# Fitting a nanobody to a Paraferrimonas DUF3718 protein

How does a binder grip a surface where charged and oily groups sit side by side? Covering a charge means stripping away its water, while covering hydrocarbon pays off only if the shapes fit. Our target, a DUF3718 domain-containing protein from Paraferrimonas, poses this problem at a largely helical site.

Target sequence: MNIRPLALVTTLVITAPNALAQDQTAPALSPYIETALIDVCKAAMSDNVLRMNRTIRGYRLKTKTVALKVMCNGEDISTFASNQGAYRTSERLEKSVGQVGIQDIAMTQKYQVNFELD

Starting nanobody: QVQLVESGGGLVQAGGSLRLSCAASRRTSSLLVYAWFRQAPGKEREFVAKIRWVRGTTTYGDSVKGRFTISRDKGKNTVYLQMDSLKPEDTAVYYCAASRFASDSTDESAFDYWGQGTQVTVSS

Modelled complex:
């Protein structure tokens, strides 16, 4: 939320190399990435699989990656679409995940976006 | 058209274990969430556990968390409920349920398909 893009006096970071990486919280999404993921969430809501696929591909993302990592308004995108009545896109997303282990799910980095539904 | 058939119920002493099975017909490859519910005499039907078929992600009711384990075998198109450390209050008819949709709801209205139920009785 109120995380500055600038390095806090991080923290030093200092302490260890590749300063940005070890002890810092994950950075906020760039405006480009945030816009892309909101667009993908909205395309999932449309229940138009072709539109959703074009949106995902247009941002050079993979459907499986979106299904595993994108959170729309607090829900994984498959569940988000289903809760919006978008059952065709929800099914497409859920089935793209394939076999994943509990370890893989727990360790998967998530990217949360929030937006108005109208 | 969709059929869910439970098995594995029975009588067991408190502290014991039991494994329930729910076999789904092969025509139901589009079922995305499976769940177990139970209903004790004179009580409302209660959520026990659910599993997202593709992901394997599980959710448990508070009264069974840590004691029960839901799992699935995709090759057999079957969902299991392993029930350990059974208590007399676990006595109920256990129902298998399924949904075609990925939903976080644990309410019984979120599930479109139901089995006939299998009785589990835990004696003191």
């Amino acid at each position: 939320m109120n995380i500055r893009p600038l390095a806090l006096v991080t923290t030093l970071v200092i302490t260890a190399p590749n300063a940005l990486a070890q002890d810092q919280t994950a950075p906020a999404l760039s405006p480009y990435i945030e816009t892309a993921l909101i667009d993908v969430c909205k395309a999932a809501m449309s229940d138009n699989v072709l539109r959703m696929n074009r949106t995902i591909r247009g941002y050079r993302l993979k459907t499986k990656t979106v299904a595993l990592k994108v959170m729309c308004n607090g829900e994984d995108i498959s569940t988000f679409a289903s809760n919006q009545g978008a059952y065709r896109t929800s099914e497409r997303l859920e089935k793209s995940v394939g076999q994943v282990g509990i370890q893989d799910i727990a360790m998967t980095q998530k990217y949360q976006v929030n937006f108005e539904l109208d | 058209q969709v059929q869910l058939v439970e098995s594995g119920g029975g009588l067991v002493q408190a502290g014991g274990s039991l494994r329930l099975s729910c076999a789904a017909s092969r025509r139901t490859s589009s079922l995305l969430v499976y769940a177990w519910f139970r209903q004790a005499p004179g009580k409302e039907r209660e959520f026990v556990a659910k599993i997202r078929w593709v992901r394997g992600t599980t959710t448990y009711g508070d009264s069974v968390k840590g004691r029960f384990t839901i799992s699935r075998d995709k090759g057999k198109n079957t969902v299991y409920l392993q029930m350990d450390s059974l208590k007399p209050e676990d006595t109920a008819v256990y129902y298998c349920a399924a949904s075609r949709f990925a939903s976080d709801s644990t309410d019984e209205s979120a599930f479109d398909y139901w089995g006939q139920g299998t009785q589990v009785t835990v004696s003191s």

All structures and binding outcomes here are computed predictions, and none comes from an experiment. Residues are numbered sequentially along each chain, not by an antibody scheme, and CDR1, CDR2 and CDR3 are the nanobody's binding loops. Each design makes replacements in the baseline, the best design so far, and is compared with it.

## R52Y+R55N

Problem: In the binder's CDR2, Arg52 and Arg55 each form salt bridges with target Asp76 and Glu94. Say whether R52Y+R55N raises predicted binding.

Solution: It doesn't; it lowers it sharply, and no reliable complex emerges. Two neutral side chains probably cannot satisfy the target's acids as the arginines do.

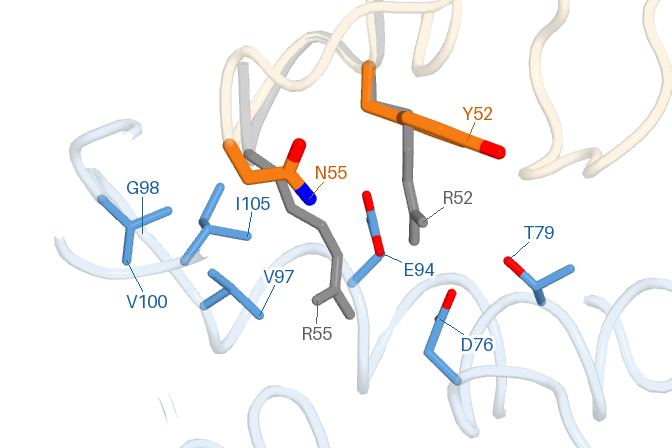
R52Y+R55N overlaid on the baseline pose, with old side chains gray, new ones orange, and target residues, including Asp76 and Glu94, blue. Here and below, any dashes link polar atoms that lie close in one sampled model; the text counts only contacts that most of the models share.

## R55E+A102Y+D104L

Problem: Binder Arg55 pairs with both acids. In CDR3, Ala102 touches target Glu94, and Asp104 meets target Thr79 near Glu75. With R55E+A102Y+D104L, would the modelled complex be more or less stable?

Solution: Far less stable, with no dependable pose. Glutamate at 55 plausibly repels the acids, though the CDR3 replacements may contribute.

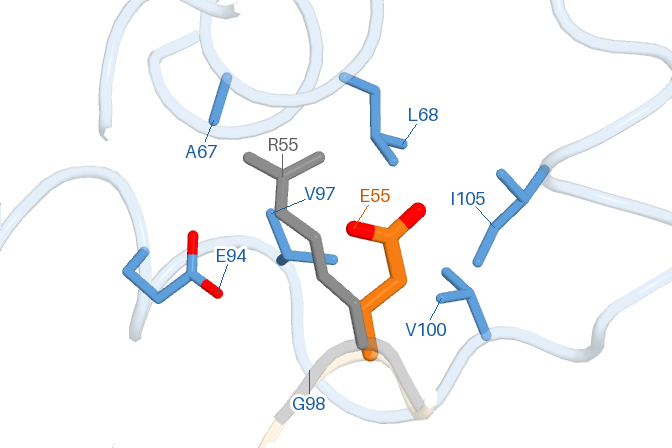
R55E overlaid on the baseline pose, near target Ala67, Glu94 and Val97.

## S30G+R52Y+A102W

Problem: Ser30 in CDR1 grazes target Glu91 and Lys95, while binder Arg52 and Ala102 both contact target Glu94. Characterise the predicted effect of S30G+R52Y+A102W.

Solution: Strongly unfavourable: binding suffers, and the binder's placement is uncertain. Losing Arg52's charge is a likely cause, but a flexible glycine or bulky tryptophan could also hurt.

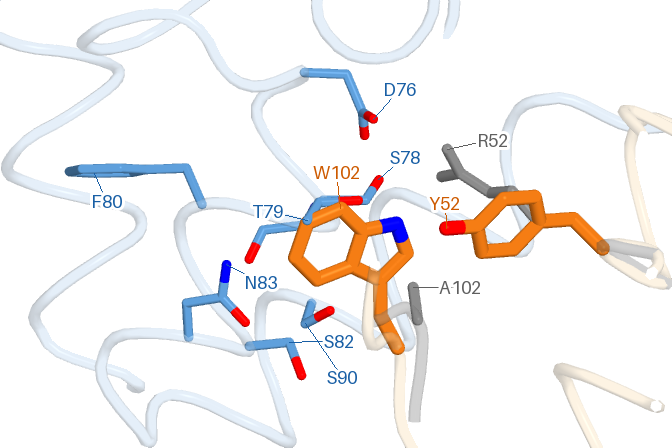
R52Y+A102W overlaid on the baseline pose, near target Asp76, Ser78 and Ser82.

## V54F+R100H

Problem: Val54 in CDR2 rests against target Glu94, Val97 and Gly98, while Arg100 in CDR3 has no lasting contact. Say whether V54F+R100H raises predicted binding.

Solution: It does, and this becomes the baseline. Phe54 lies against target Lys95 and Gly98, His100 finds no steady partner, and binder Arg55 loses its packing against Glu94. The ring may cover lysine's hydrocarbon stem well, although neither replacement is tested alone.

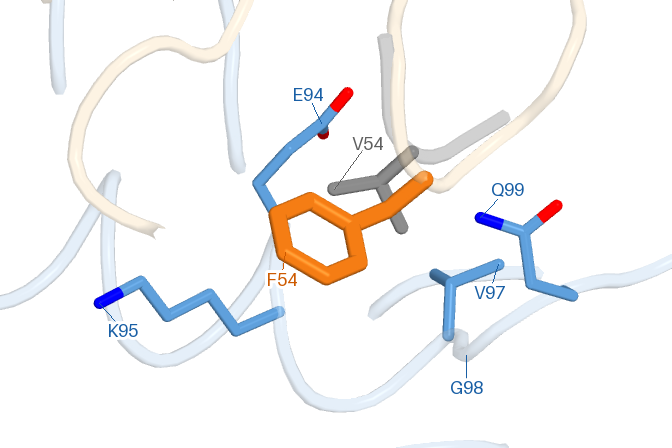
V54F beside target Glu94, Lys95 and Gly98.

## S30N+F101K+A102L

Problem: Binder Ser30 sits at the interface's edge, Phe101 touches target Tyr87, and Ala102 now touches target Ser78. Would S30N+F101K+A102L make the modelled complex more or less stable?

Solution: More stable, so all three carry forward. Asn30 stays peripheral and Lys101 keeps the Tyr87 contact. Leu102 spans target Ser78 and Glu94, and its backbone hydrogen-bonds to Ser82. Fuller packing there may outweigh contacts lost by binder Ser29 and Leu32, but the credit belongs to the set.

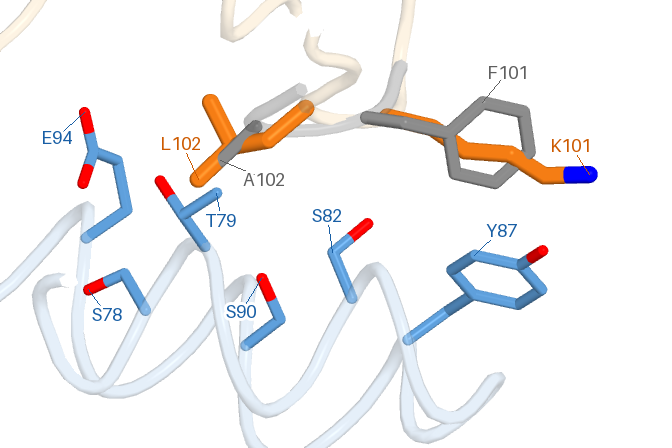
F101K+A102L beside target Ser78, Ser82, Tyr87 and Glu94.

## N30K+F54Q+R55A

Problem: Binder Asn30 brushes target Lys95, and Phe54 leans on it. Binder Arg55 bridges the acids and hydrogen-bonds to the backbone of target Ala67. Characterise the predicted effect of N30K+F54Q+R55A.

Solution: Unfavourable: binding suffers greatly, and no convincing pose remains. Alanine cannot reproduce arginine's reach or charge, which probably explains part of the loss.

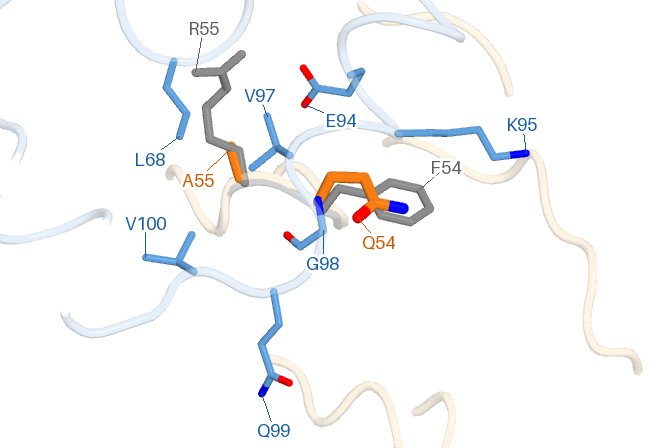
F54Q+R55A overlaid on the baseline pose, near target Glu94, Lys95 and Val97.

## R55S+L102I+D104S

Problem: Binder Arg55 pairs with the acids, Leu102 touches target Ser78 and Glu94, and Asp104 hydrogen-bonds to target Asn83 near the like-charged Glu75. Say whether R55S+L102I+D104S raises predicted binding.

Solution: It doesn't; it lowers it greatly. Ser55 keeps only a hydrogen bond to Glu94, Ile102 trades Ser78 for target Thr79, and Ser104 hardly reaches the target. The lost salt bridges probably outweigh any relief from repulsion.

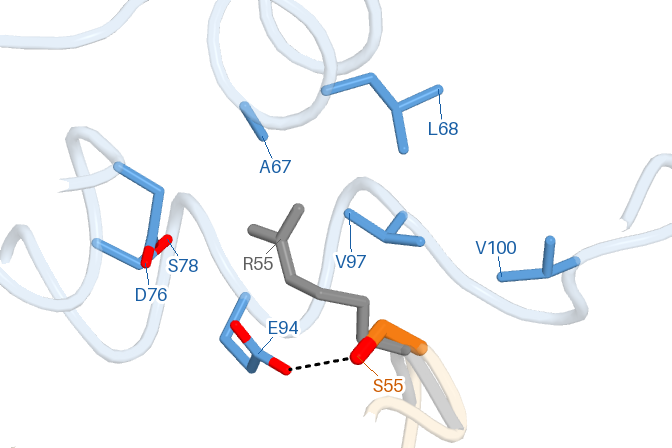
R55S beside target Ala67, Asp76 and Glu94.

## L32T+L102F

Problem: Leu32 in CDR1 rests on target Glu91, and binder Leu102 on target Ser78 and Glu94. With L32T+L102F, would the modelled complex be more or less stable?

Solution: Less stable. Thr32 shifts to target Glu94 and Lys95, while Phe102 adds packing against target Thr79 and Ser82. These contacts do not explain the decline, a reminder that touching more need not mean fitting better.

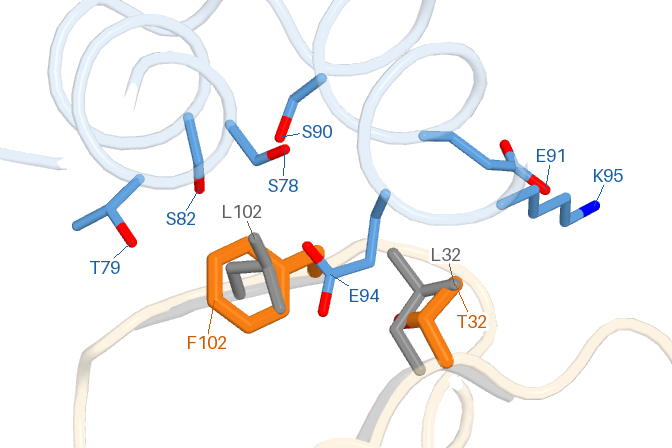
L32T+L102F beside target Thr79, Ser82, Glu91 and Glu94.

## L32R

Problem: Binder Leu32 lies against an acid, target Glu91. Characterise the predicted effect of L32R.

Solution: Strongly unfavourable: binding suffers. Arg32 keeps the packing and adds a salt bridge to Glu91, so contacts alone give no explanation. Perhaps accommodating and dehydrating a long, charged side chain costs more than the pairing returns.

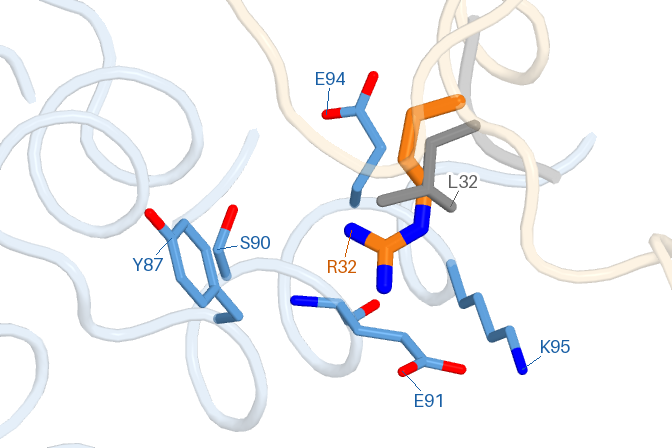
L32R beside target Glu91, Glu94 and Lys95.

## R55Y

Problem: Binder Arg55 contacts target Ala67 and Val97 and both acids, but also lies near the target's positive Lys110. Say whether R55Y raises predicted binding.

Solution: It doesn't; binding falls steeply. Tyr55 keeps the hydrogen bond to Ala67's backbone and lies against target Glu94, Val97 and Ile105, while binder Arg52 loses a hydrogen bond to target Thr79. This lone replacement suggests that packing cannot substitute for positive charge at 55.

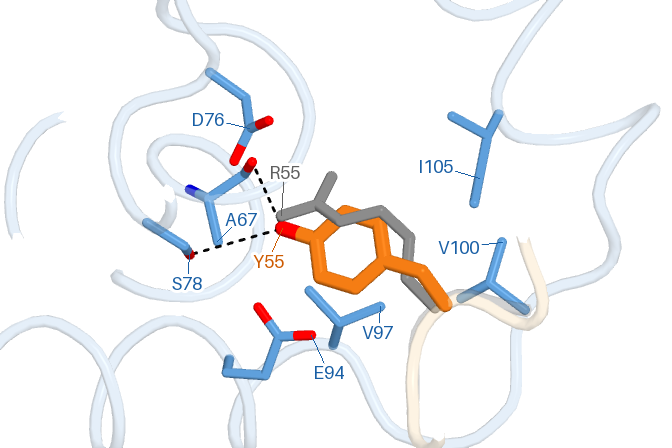
R55Y beside target Ala67, Glu94, Val97 and Ile105.

## R52Q+L102F

Problem: Binder Arg52 engages target Asp76, Glu94 and Thr79, and binder Leu102 sits against target Ser78 and Glu94. Would R52Q+L102F make the modelled complex more or less stable?

Solution: Much less stable, with no trustworthy pose. Phe102 still allows a defined complex in L32T+L102F, so suspicion falls mainly on the uncharged Gln52.

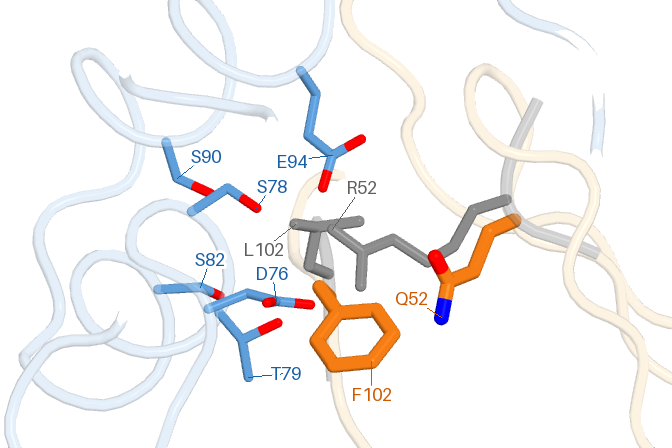
R52Q+L102F with target Asp76, Thr79 and Glu94.

## L32W+R55S

Problem: Binder Leu32 touches target Glu91, and binder Arg55 pairs with target Asp76 and Glu94. Characterise the predicted effect of L32W+R55S.

Solution: Very unfavourable: binding suffers, and the binder finds no clear position. Serine again removes the charge at 55, and tryptophan may crowd position 32.

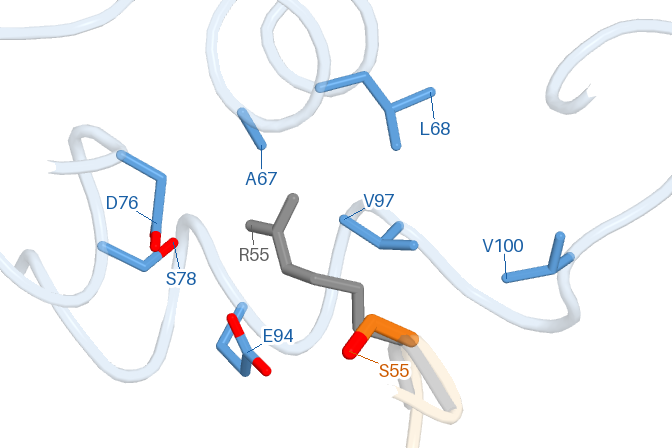
R55S overlaid on the baseline pose, near target Ala67, Asp76 and Glu94.

## R52Y+F54I+R55I

Problem: In CDR2, Arg52 and Arg55 pair with the acids while Phe54 covers target Lys95. Say whether R52Y+F54I+R55I raises predicted binding.

Solution: It doesn't; it lowers it severely, leaving no reliable structure to inspect. An oilier loop would presumably cover the acids without compensating their charge.

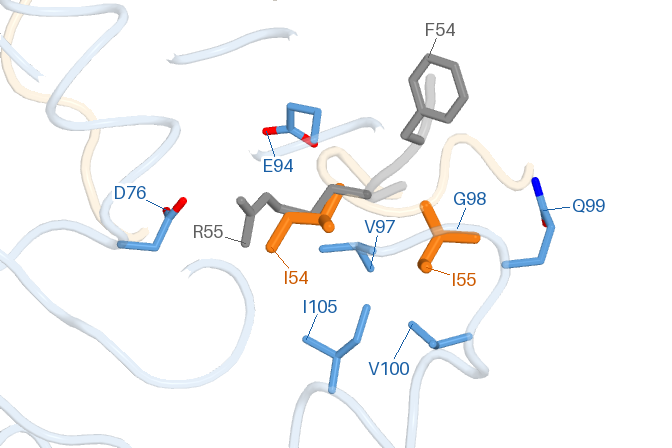
F54I+R55I with target Asp76, Glu94 and Val97.

## L32V+R52H+K101R

Problem: Binder Leu32 meets target Glu91, Arg52 bridges the acids, and Lys101 lies along target Tyr87. With L32V+R52H+K101R, would the modelled complex be more or less stable?

Solution: Far less stable, and the pose is unresolved. Histidine is shorter than arginine and mostly neutral, so it probably cannot sustain the salt bridges. The other replacements' effects cannot be separated.

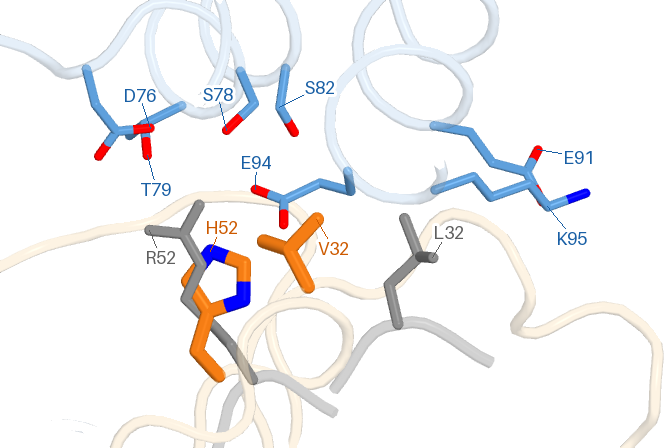
L32V+R52H with target Asp76, Glu91 and Glu94.

## F54I+R55K

Problem: Binder Phe54 touches target Lys95, and binder Arg55 reaches target Ala67, Asp76, Glu94 and Val97. Characterise the predicted effect of F54I+R55K.

Solution: Unfavourable: binding suffers, though less than in the other designs replacing Arg55. Ile54 contacts target Glu94, Lys95 and Val97. Lys55 keeps the Ala67 and Asp76 bonds and touches target Ile105, but misses Glu94. Retaining the charge may soften the loss, while lysine's small tip reaches fewer partners than arginine's broad one.

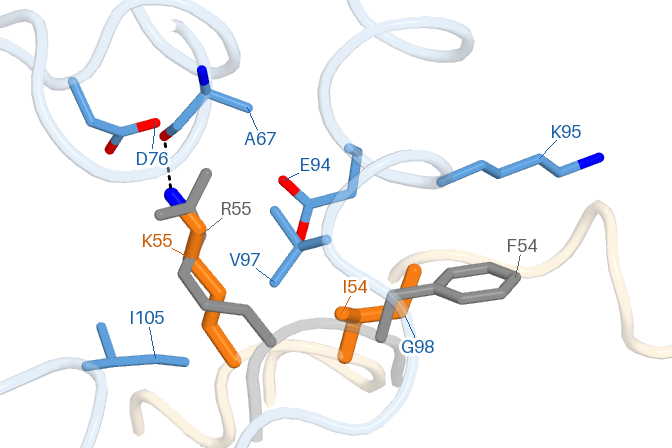
F54I+R55K beside target Ala67, Asp76, Glu94 and Lys95.

## R52N+K101W+L102N

Problem: Binder Arg52 pairs with the acids, Lys101 touches target Tyr87, and Leu102 spans target Ser78 and Glu94. Say whether R52N+K101W+L102N raises predicted binding.

Solution: It doesn't; binding drops heavily, with no credible pose. The asparagines probably sacrifice both charge pairing and nonpolar packing, and tryptophan's part is unknown.

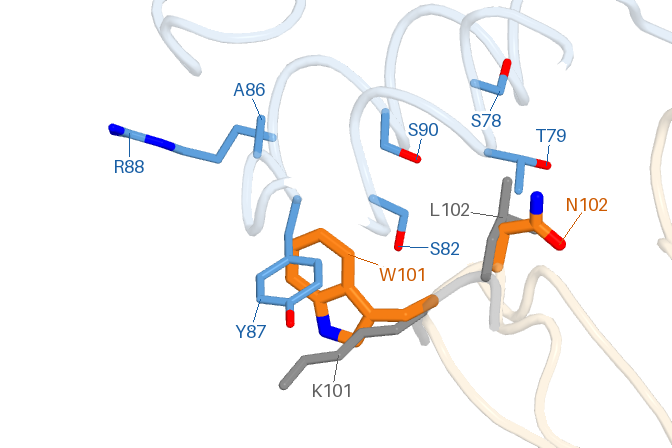
K101W+L102N overlaid on the baseline pose, near target Ser78, Ser82 and Tyr87.

## E108P

Problem: Glu108 in CDR3 makes no persistent contact with the target. If E108P went into the binder, would the modelled complex be more or less stable?

Solution: More stable, and this becomes the baseline. Pro108 has no steady contact either, but the interface shifts. Binder Asn30 gains packing against target Tyr87 and a backbone hydrogen bond to Glu91, which binder Phe54 now also touches. Binder Arg52 loses its bond to target Thr79, and Arg55 loses both its Asp76 salt bridge and its proximity to target Lys110. Proline may stiffen the loop, or removing a negative charge may suit this acidic site; the contacts do not settle it.

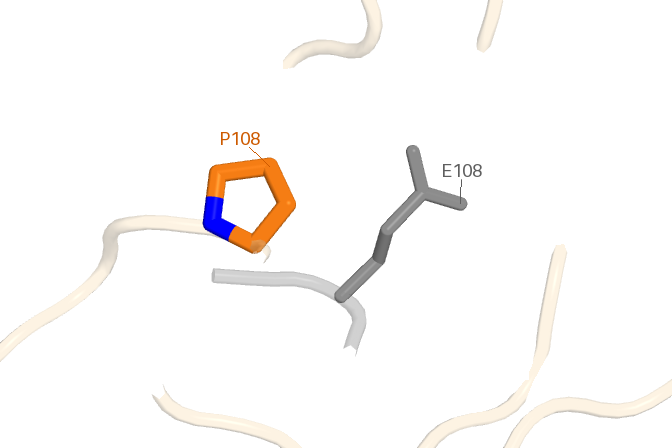
E108P, with no target residue close enough to be drawn.

## What the predictions favour

The best design carries S30N+V54F+R100H+F101K+A102L+E108P and is predicted to bind far better than the starting nanobody, with a confidently modelled interface.

Final sequence: QVQLVESGGGLVQAGGSLRLSCAASRRTSNLLVYAWFRQAPGKEREFVAKIRWFRGTTTYGDSVKGRFTISRDKGKNTVYLQMDSLKPEDTAVYYCAASHKLSDSTDPSAFDYWGQGTQVTVSS

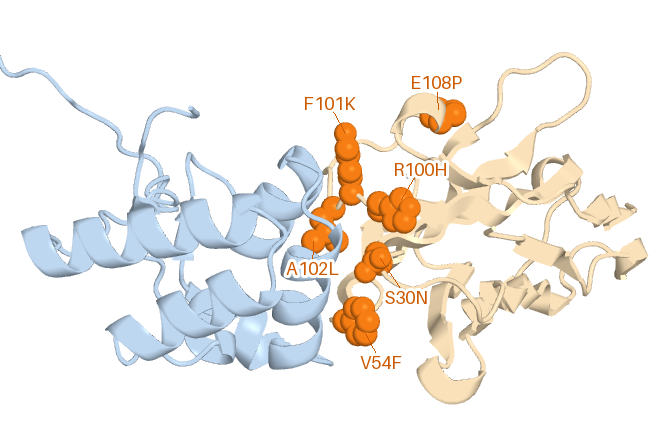
The final complex, with the target pale blue, the binder pale orange, and side chains that differ from the start as orange spheres.

Above all, the predictions favour arginine at binder positions 52 and 55. In the final model, Arg52 bridges target Asp76 and Glu94, while Arg55 pairs with Glu94 and hydrogen-bonds to target Ser78 and the backbones of Ala67 and Val100. Every design replacing either fares worse, although only Arg55 is replaced alone.

Around this charged centre, they favour nonpolar packing: binder Leu32 against target Ser90 and Glu91, Phe54 across target Glu91, Glu94 and Lys95, and Leu102 against target Ser78, Thr79 and Glu94. Polar binder residues line the edge, with Asn30 and His100 at target Tyr87 and Lys101 at target Asn83. Among the retained replacements, only proline at 108, away from the contact surface, has a predicted benefit shown on its own.

The predictions argue against neutral or acidic side chains in place of the two arginines, against assuming that lysine is equivalent, and against trading Leu32 for arginine merely because an acid lies nearby.